Q: A phenylalanine on a strand marks this site, with acidic side chains on other strands and a helix bearing a tyrosine. The protein is a DUF1491 domain-containing protein from Alphaproteobacteria, possibly just one domain of it, and the binder is a nanobody.

Target: MEDILKSELIIKSVTRIAQREGVPIFILKKGDFDSGIILIKIDLLNGKGRLLRRNLSYSLDKDMSFVEFIKLHDSTELVYSDLNKLVENEVRIDPDIWVVEIEDKKGRNFFEYT

Starting nanobody: QVQLQESGGGLVQAGGSLRLSCAASGTLDGILRMGWYRQAPGKERELVASILSSGRTLYADSVKGRFTISRDNAKNTVYLQMNSLKPEDTAVYYCAVKKLGPIRPGLTEIYWGQGTQVTVSS

The two are predicted to dock like this:
Amino acid sequence: MEDILKSELIIKSVTRIAQREGVPIFILKKGDFDSGIILIKIDLLNGKGRLLRRNLSYSLDKDMSFVEFIKLHDSTELVYSDLNKLVENEVRIDPDIWVVEIEDKKGRNFFEYT
Amino acid sequence: QVQLQESGGGLVQAGGSLRLSCAASGTLDGILRMGWYRQAPGKERELVASILSSGRTLYADSVKGRFTISRDNAKNTVYLQMNSLKPEDTAVYYCAVKKLGPIRPGLTEIYWGQGTQVTVSS
């Protein structure tokens, strides 16, 4: 219905933005090229991190698609072992999911600009 | 599994230099980056310097121009050359390796050394 950028192109664009700011970004697992959901792991560089899922949602009121980010944990941040458990569960449920990791002590979601 | 062996810490006067070494052994495929963190009493551990598998280096703002990270691929060893040391650099320094998990896609593991004390006296 609406034009939606392919997931691979979104990830390529975000990678260029992160690289320009000196922020490392890793593709840990490729997903469906066109429409794979993007799981975003943010390493806070202190042994802890955050996990977000980038969803495409639909608003009936506005008759349009929009991007939504869902934090997958209640706490502000998690140690790596707990984050890995969450990532493993997401990949098991949806094998077509992308897993991308950003290393940023500020905790920025570089996918927000997409 | 990755084992990390650190050396080179100690006591030094402000303005002096130290060189830290970290030798990695074990299962070394899938390394994404190696680096150095530090932790001062009462503070959170922070990344000081890293070297990515591509060879690109990254530094905390507080150490840029004074610290240099390098890697000897033949020895699987990373070095941190610390020049112009300040009392604010006093901390326990930890070597760290981030790698892909060996079996499950999408997972990473981080391995830590035991730490080496660096004390910079004024």

How are variants judged?

A: Each is compared with the template, the best design so far. Structures and outcomes alike are computed, with verdicts coming from a model's rating of the interface rather than from experiment. Numbering is sequential along each chain, not by an antibody scheme, and mutations are always in the nanobody.

Q: What comes of L to M at position 32, R to P at 33 and R to K at 56?

A: Predicted affinity is far lower, and no reliable pose emerges. In the template's CDR1, L32 rests on target F26 and R33 forms a salt bridge with target E103, while R56 in CDR2 only grazes the target. Proline cannot make that bridge and restricts the backbone, a plausible but unisolated cause.

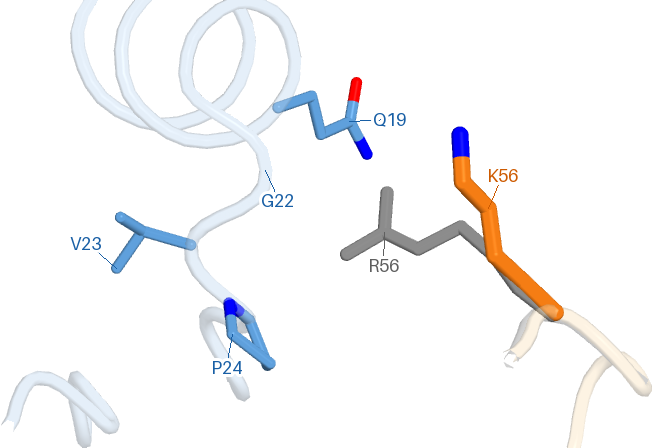
R to K at position 56, laid onto the template's pose near target Q19, G22, V23 and P24, with the old side chain gray, the new one orange and target residues blue. Dashes in these pictures mark polar contacts in a single prediction; a bond that most other predictions lack is treated as absent in the text.

Q: And R to W at position 33 with I to Y at 110?

A: The calculation favors this pair, which becomes the template. W33 trades the salt bridge for packing on target F26. In CDR3, Y110 keeps isoleucine's contact with target Y80, and also packs against and hydrogen-bonds to target D43. Tyrosine seems suited to a spot offering both a ring and a carboxylate, though either mutation could supply the gain.

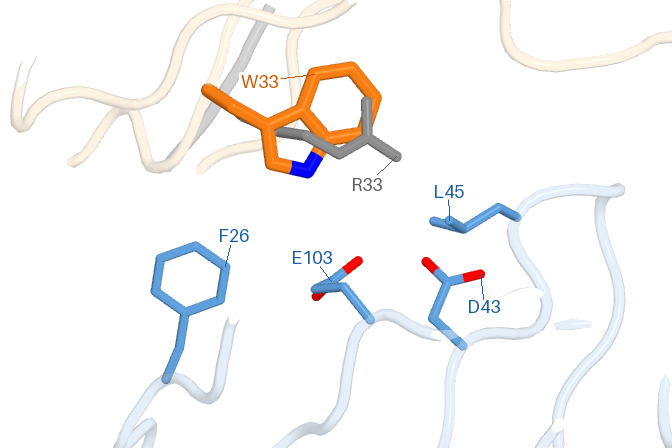
R to W at position 33, with target F26, D43, L45 and E103.

Q: What about L to F at position 32, R to S at 56 and T to Y at 108?

A: The variant is far inferior by the score and has no dependable pose. In the template, CDR3's T108 touches target L28 and hydrogen-bonds to target K41 and Y80, with a backbone bond to target N84. Tyrosine may be too large for such close surroundings, and the bulkier F32 may also sit poorly against target F26.

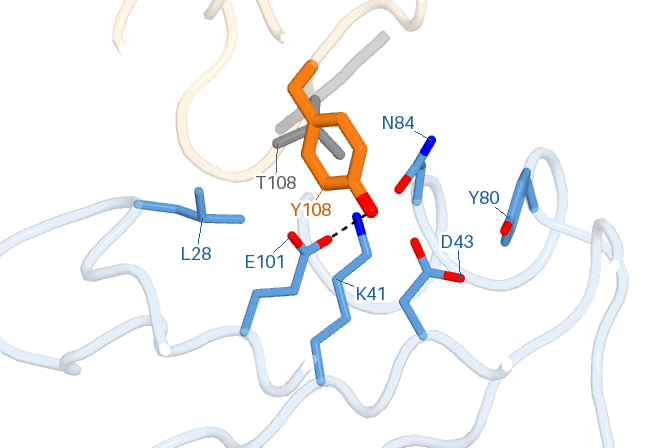
T to Y at position 108, with target L28, K41, D43, Y80, N84 and E101.

Q: How do L to I at position 58, G to D at 106 and T to G at 108 fare?

A: They are predicted to destabilize the complex greatly, leaving its arrangement uncertain. Glycine removes the hydroxyl at 108. Aspartate adds bulk and charge where G106 skims target L28, K29 and V87, and isoleucine reshapes the side chain lying on target P24. Any of these could matter.

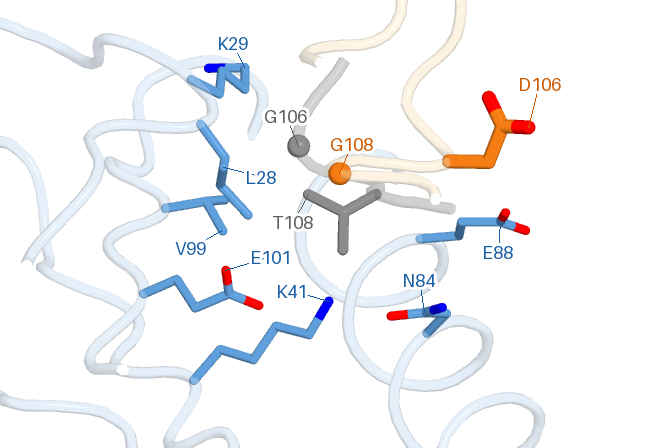
T to G at position 108 and G to D at 106, with target L28, K29, K41, N84, E88, V99 and E101.

Q: Suppose R to K at position 56 comes with T to Q at 108?

A: This is strongly disfavored by the calculation, with no trustworthy pose. The change at 56 keeps the charge of a marginal contact, so suspicion falls on 108. Glutamine can hydrogen-bond, but probably reaches too far to replace threonine beside target K41 and Y80.

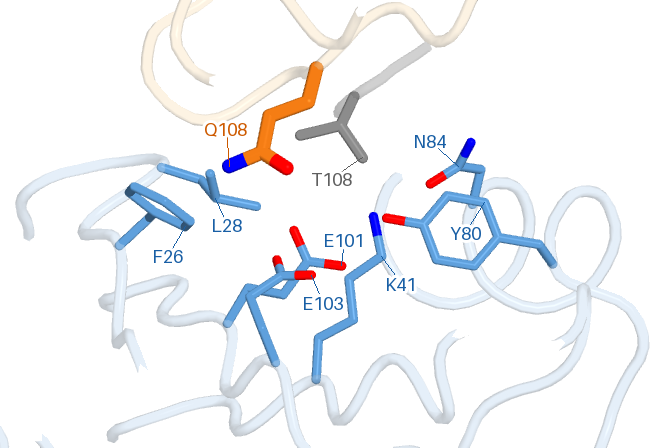
T to Q at position 108, laid onto the template's pose near target L28, K41, Y80, N84 and E101.

Q: What follows from W to F at position 33 and Y to I at 110?

A: Predicted affinity is lower. F33 loses the packing on target F26 and merely brushes target E103. I110 still meets target Y80 but has no hydroxyl for target D43. Two hydrogen bonds also go, from nanobody Y37 to the backbone of target L45 and from nanobody T108 to target Y80.

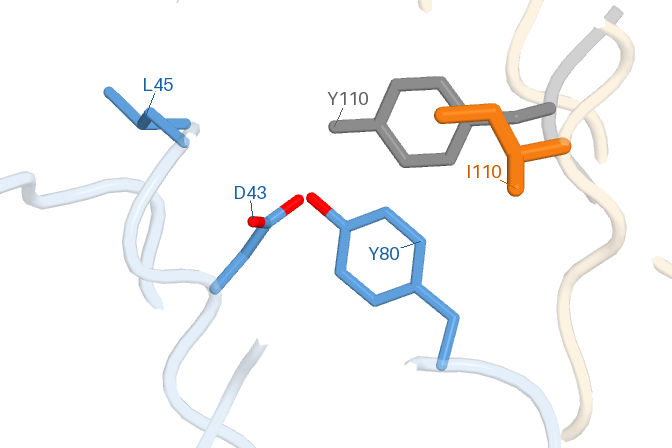
Y to I at position 110, with target D43, L45 and Y80.

Q: And T to R at position 108 with Y to M at 110?

A: The pair is far inferior by the score, and the model cannot place it with confidence. Arginine brings a long, positive side chain to a spot beside target K41, and methionine cannot reproduce tyrosine's bond to target D43. Crowding and lost hydrogen bonds are both plausible.

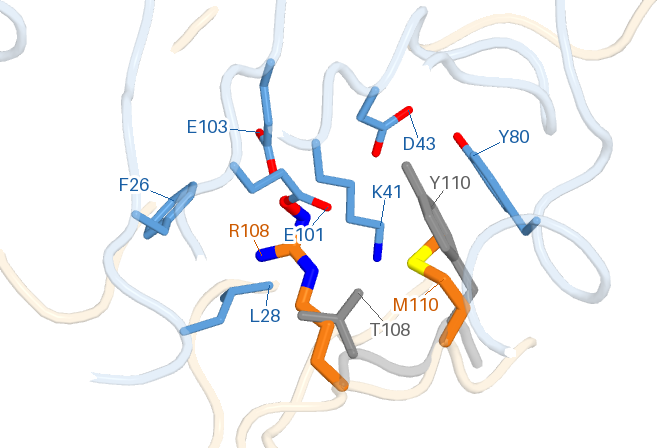
T to R at position 108 and Y to M at 110, with target L28, K41, D43, Y80 and E101.

Q: What do R to I at position 56 and P to Y at 105 do?

A: They are predicted to stabilize the complex, and both enter the template. Where proline lay on target K29, Y105 packs on E88 and V91 of the target's helix. I56 makes no lasting contact, and nanobody R104 loses its salt bridge to target E88. The ring's broader surface may outweigh that loss, but its effect is not isolated.

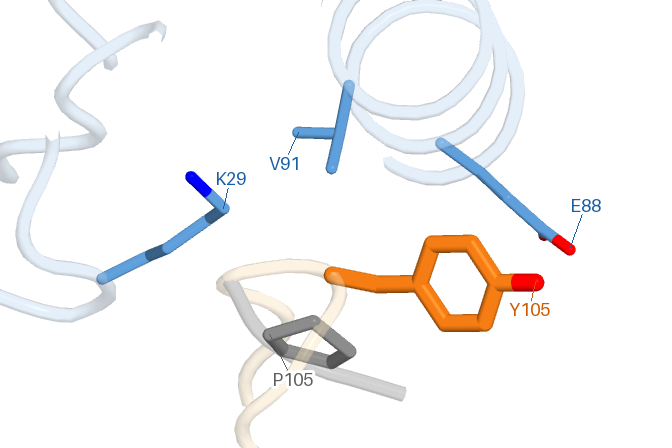
P to Y at position 105, with target K29, E88 and V91.

Q: What about K to Y at position 98 and Y to R at 105?

A: Predicted affinity is much lower, with no credible pose. The template's K98, in CDR3, forms salt bridges with target D43, E101 and E103. A neutral ring would leave this acidic cluster without its partner, a likely cause, although the ring at 105 is removed too.

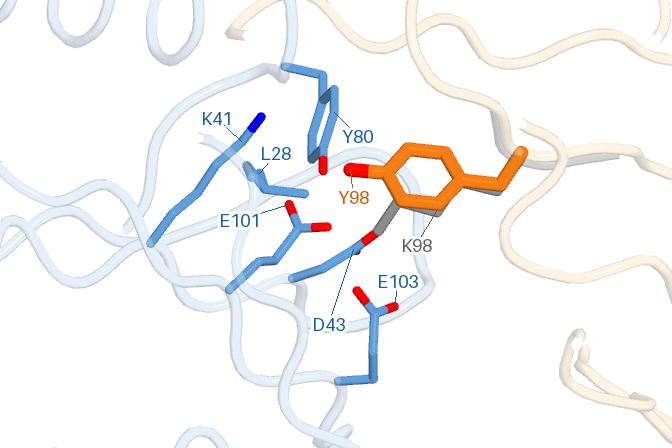
K to Y at position 98, laid onto the template's pose near target D43, Y80, E101 and E103.

Q: How do L to A at position 52, S to N at 53 and T to S at 108 compare?

A: The variant is superior by the score and becomes the template. S108 stays against target L28 and hydrogen-bonds to target E101 in place of threonine's partners. In CDR2, A52 keeps target P24 but releases F26, which N53 grazes. Nanobody I56 now packs on target Q19, G22 and P24, so the smaller residue at 52 may let the loop settle closer.

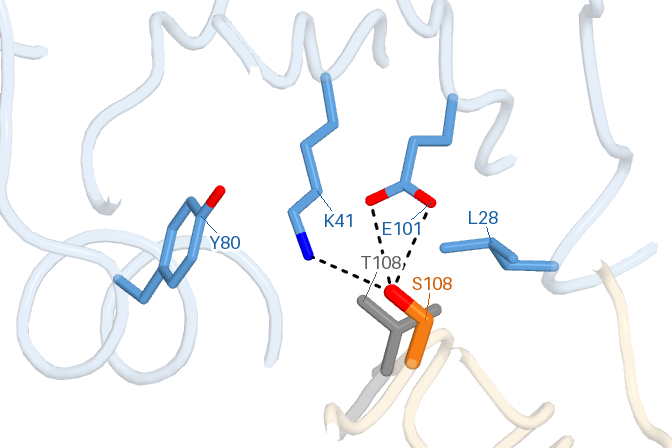
T to S at position 108, with target L28, K41, Y80 and E101.

Q: And L to A at position 32 with Y to R at 110?

A: The calculation strongly disfavors them, and the pose shifts. A32 no longer reaches target F26. R110 gains salt bridges to target D43 and E103 but leaves Y80, while nanobody Y37 loses target L45 and nanobody I56 loses target Q19. Extra charge pairing apparently does not repay the lost packing.

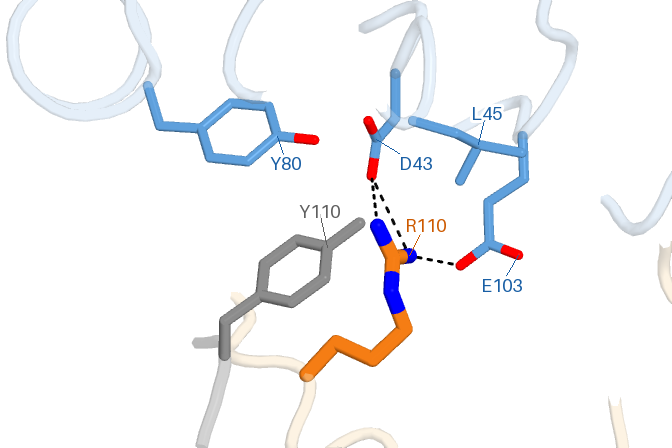
Y to R at position 110, with target D43, L45, Y80 and E103.

Q: What comes of D to S at position 29, L to V at 58 and Y to P at 105?

A: This set is inferior by the score. Neither residue at 29 holds a contact, and V58 still meets target P24. Proline at 105 swaps target E88 for K29, and nanobody R104 regains its bridge to E88 as nanobody L107 loses touch with it. The contacts do not clearly explain the drop.

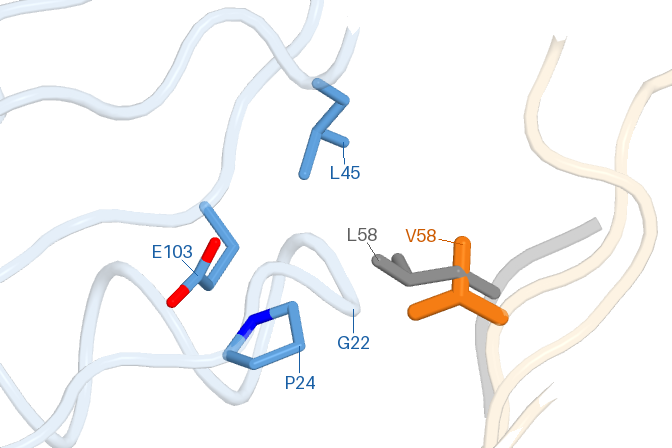
L to V at position 58, with target G22, P24, L45 and E103.

Q: What about T to Q at position 57, G to F at 106 and S to M at 108?

A: A large destabilization of the complex is predicted, and no pose is reliable. T57 hardly reaches target G22, so CDR3 is the likelier source. Phenylalanine needs room where glycine lies close to target L28, K29 and V87, and methionine gives up serine's bond to target E101.

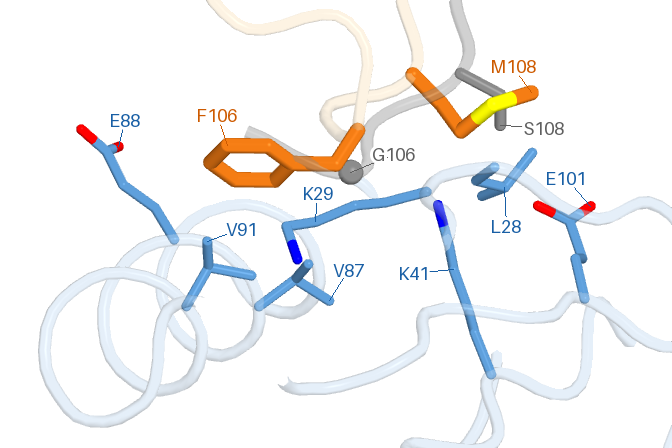
G to F at position 106 and S to M at 108, with target L28, K29, K41, V87, E88, V91 and E101.

Q: How about L to M at position 58, L to H at 100 and Y to R at 105?

A: Predicted affinity is far lower, without a convincing pose. In the template these residues pack on target P24, L28 and E88 respectively. Polar histidine may be a poor partner for target L28, but with three contacts altered the cause stays open.

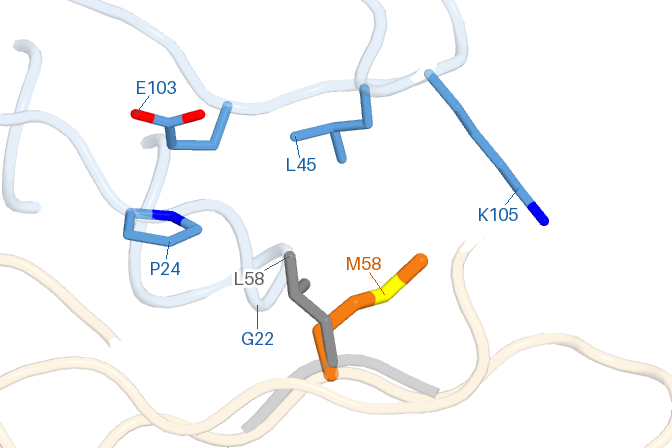
L to M at position 58, laid onto the template's pose near target G22, P24, L45, E103 and K105.

Q: And W to S at position 33, P to G at 102 and R to V at 104?

A: These are favored by the calculation and join the template. Tryptophan packed on target F26 and E103, whereas S33 hydrogen-bonds to E103, and nanobody N53 now packs on F26. V104 rests on target E88, where arginine only skimmed K29 and V91. G102, like the proline, makes no lasting contact, but may loosen CDR3. The credit cannot be divided.

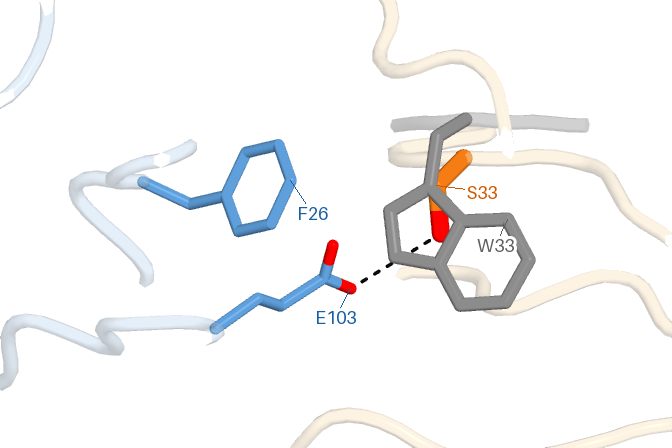
W to S at position 33, with target F26 and E103.

Q: What do L to F at position 58 and L to R at 107 do?

A: Predicted affinity is essentially unchanged, so the template stays. R107 keeps target N84 and trades packing on V87 for a salt bridge with E88. F58 moves from target P24 to target K105, which loses its bridge to nanobody D61. Gains and losses may cancel.

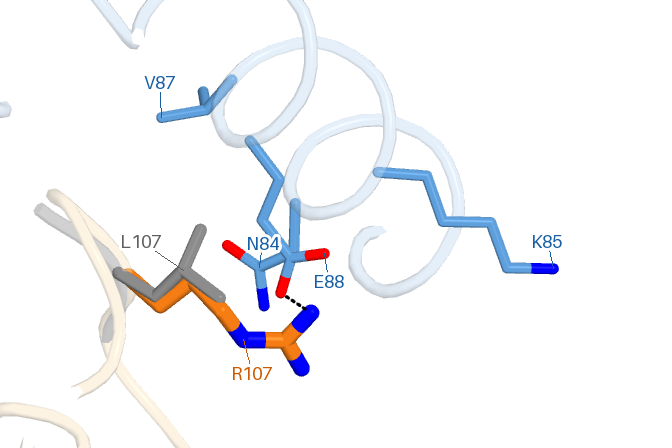
L to R at position 107, with target N84, K85, V87 and E88.

Q: And K to R at position 98 with Y to R at 105?

A: The calculation disfavors the pair. R98 keeps the bridges to target E101 and E103 but misses D43, while R105 packs on target K29, as the tyrosine does in this template. Lysine may fit the acidic cluster better, and placing arginine beside K29 may add repulsion.

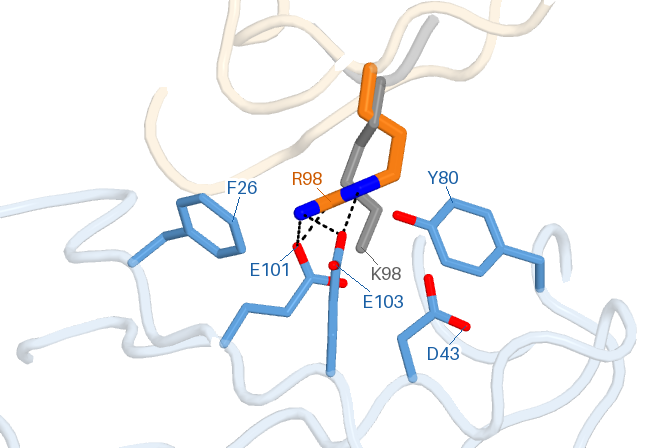
K to R at position 98, with target F26, D43, Y80, E101 and E103.

Q: Which design is best overall?

A: The template with S33, A52, N53, I56, G102, V104, Y105, S108 and Y110. Its predicted affinity is far higher than the starting nanobody's, and its interface is modelled with confidence.

Sequence: QVQLQESGGGLVQAGGSLRLSCAASGTLDGILSMGWYRQAPGKERELVASIANSGITLYADSVKGRFTISRDNAKNTVYLQMNSLKPEDTAVYYCAVKKLGGIVYGLSEYYWGQGTQVTVSS

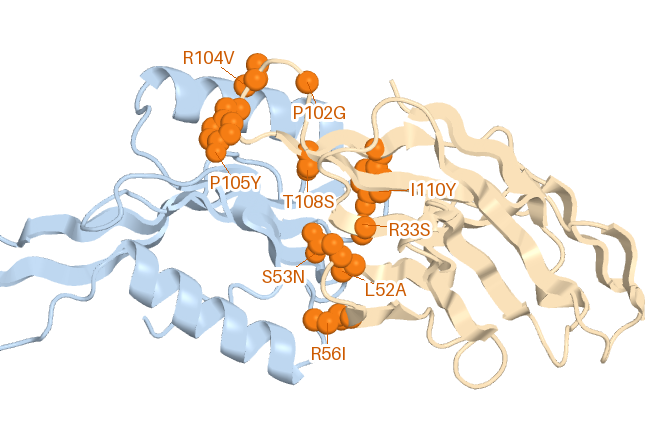
The whole final complex, with the target pale blue, the nanobody pale orange and side chains that differ from the start as orange spheres.

Q: What does this target want from a binder?

A: In CDR3, the predictions favor lysine at 98 for target D43, E101 and E103, a small hydroxyl side chain at 108 among target K41, Y80 and E101, and tyrosine at 110 spanning target D43 and Y80. They also favor nonpolar cover, with L32 on target F26, L100 on target L28, and A52, I56 and L58 around target P24. Serine at 33 suits target E103, and tyrosine at 105 accompanies the better designs.

They disfavor long or bulky residues at 108, losing its hydroxyl, replacing G106 or L32, and removing the charge at 98. New salt bridges that displace packing bring no predicted gain here. Every variant combines mutations, so each single-position preference remains an inference.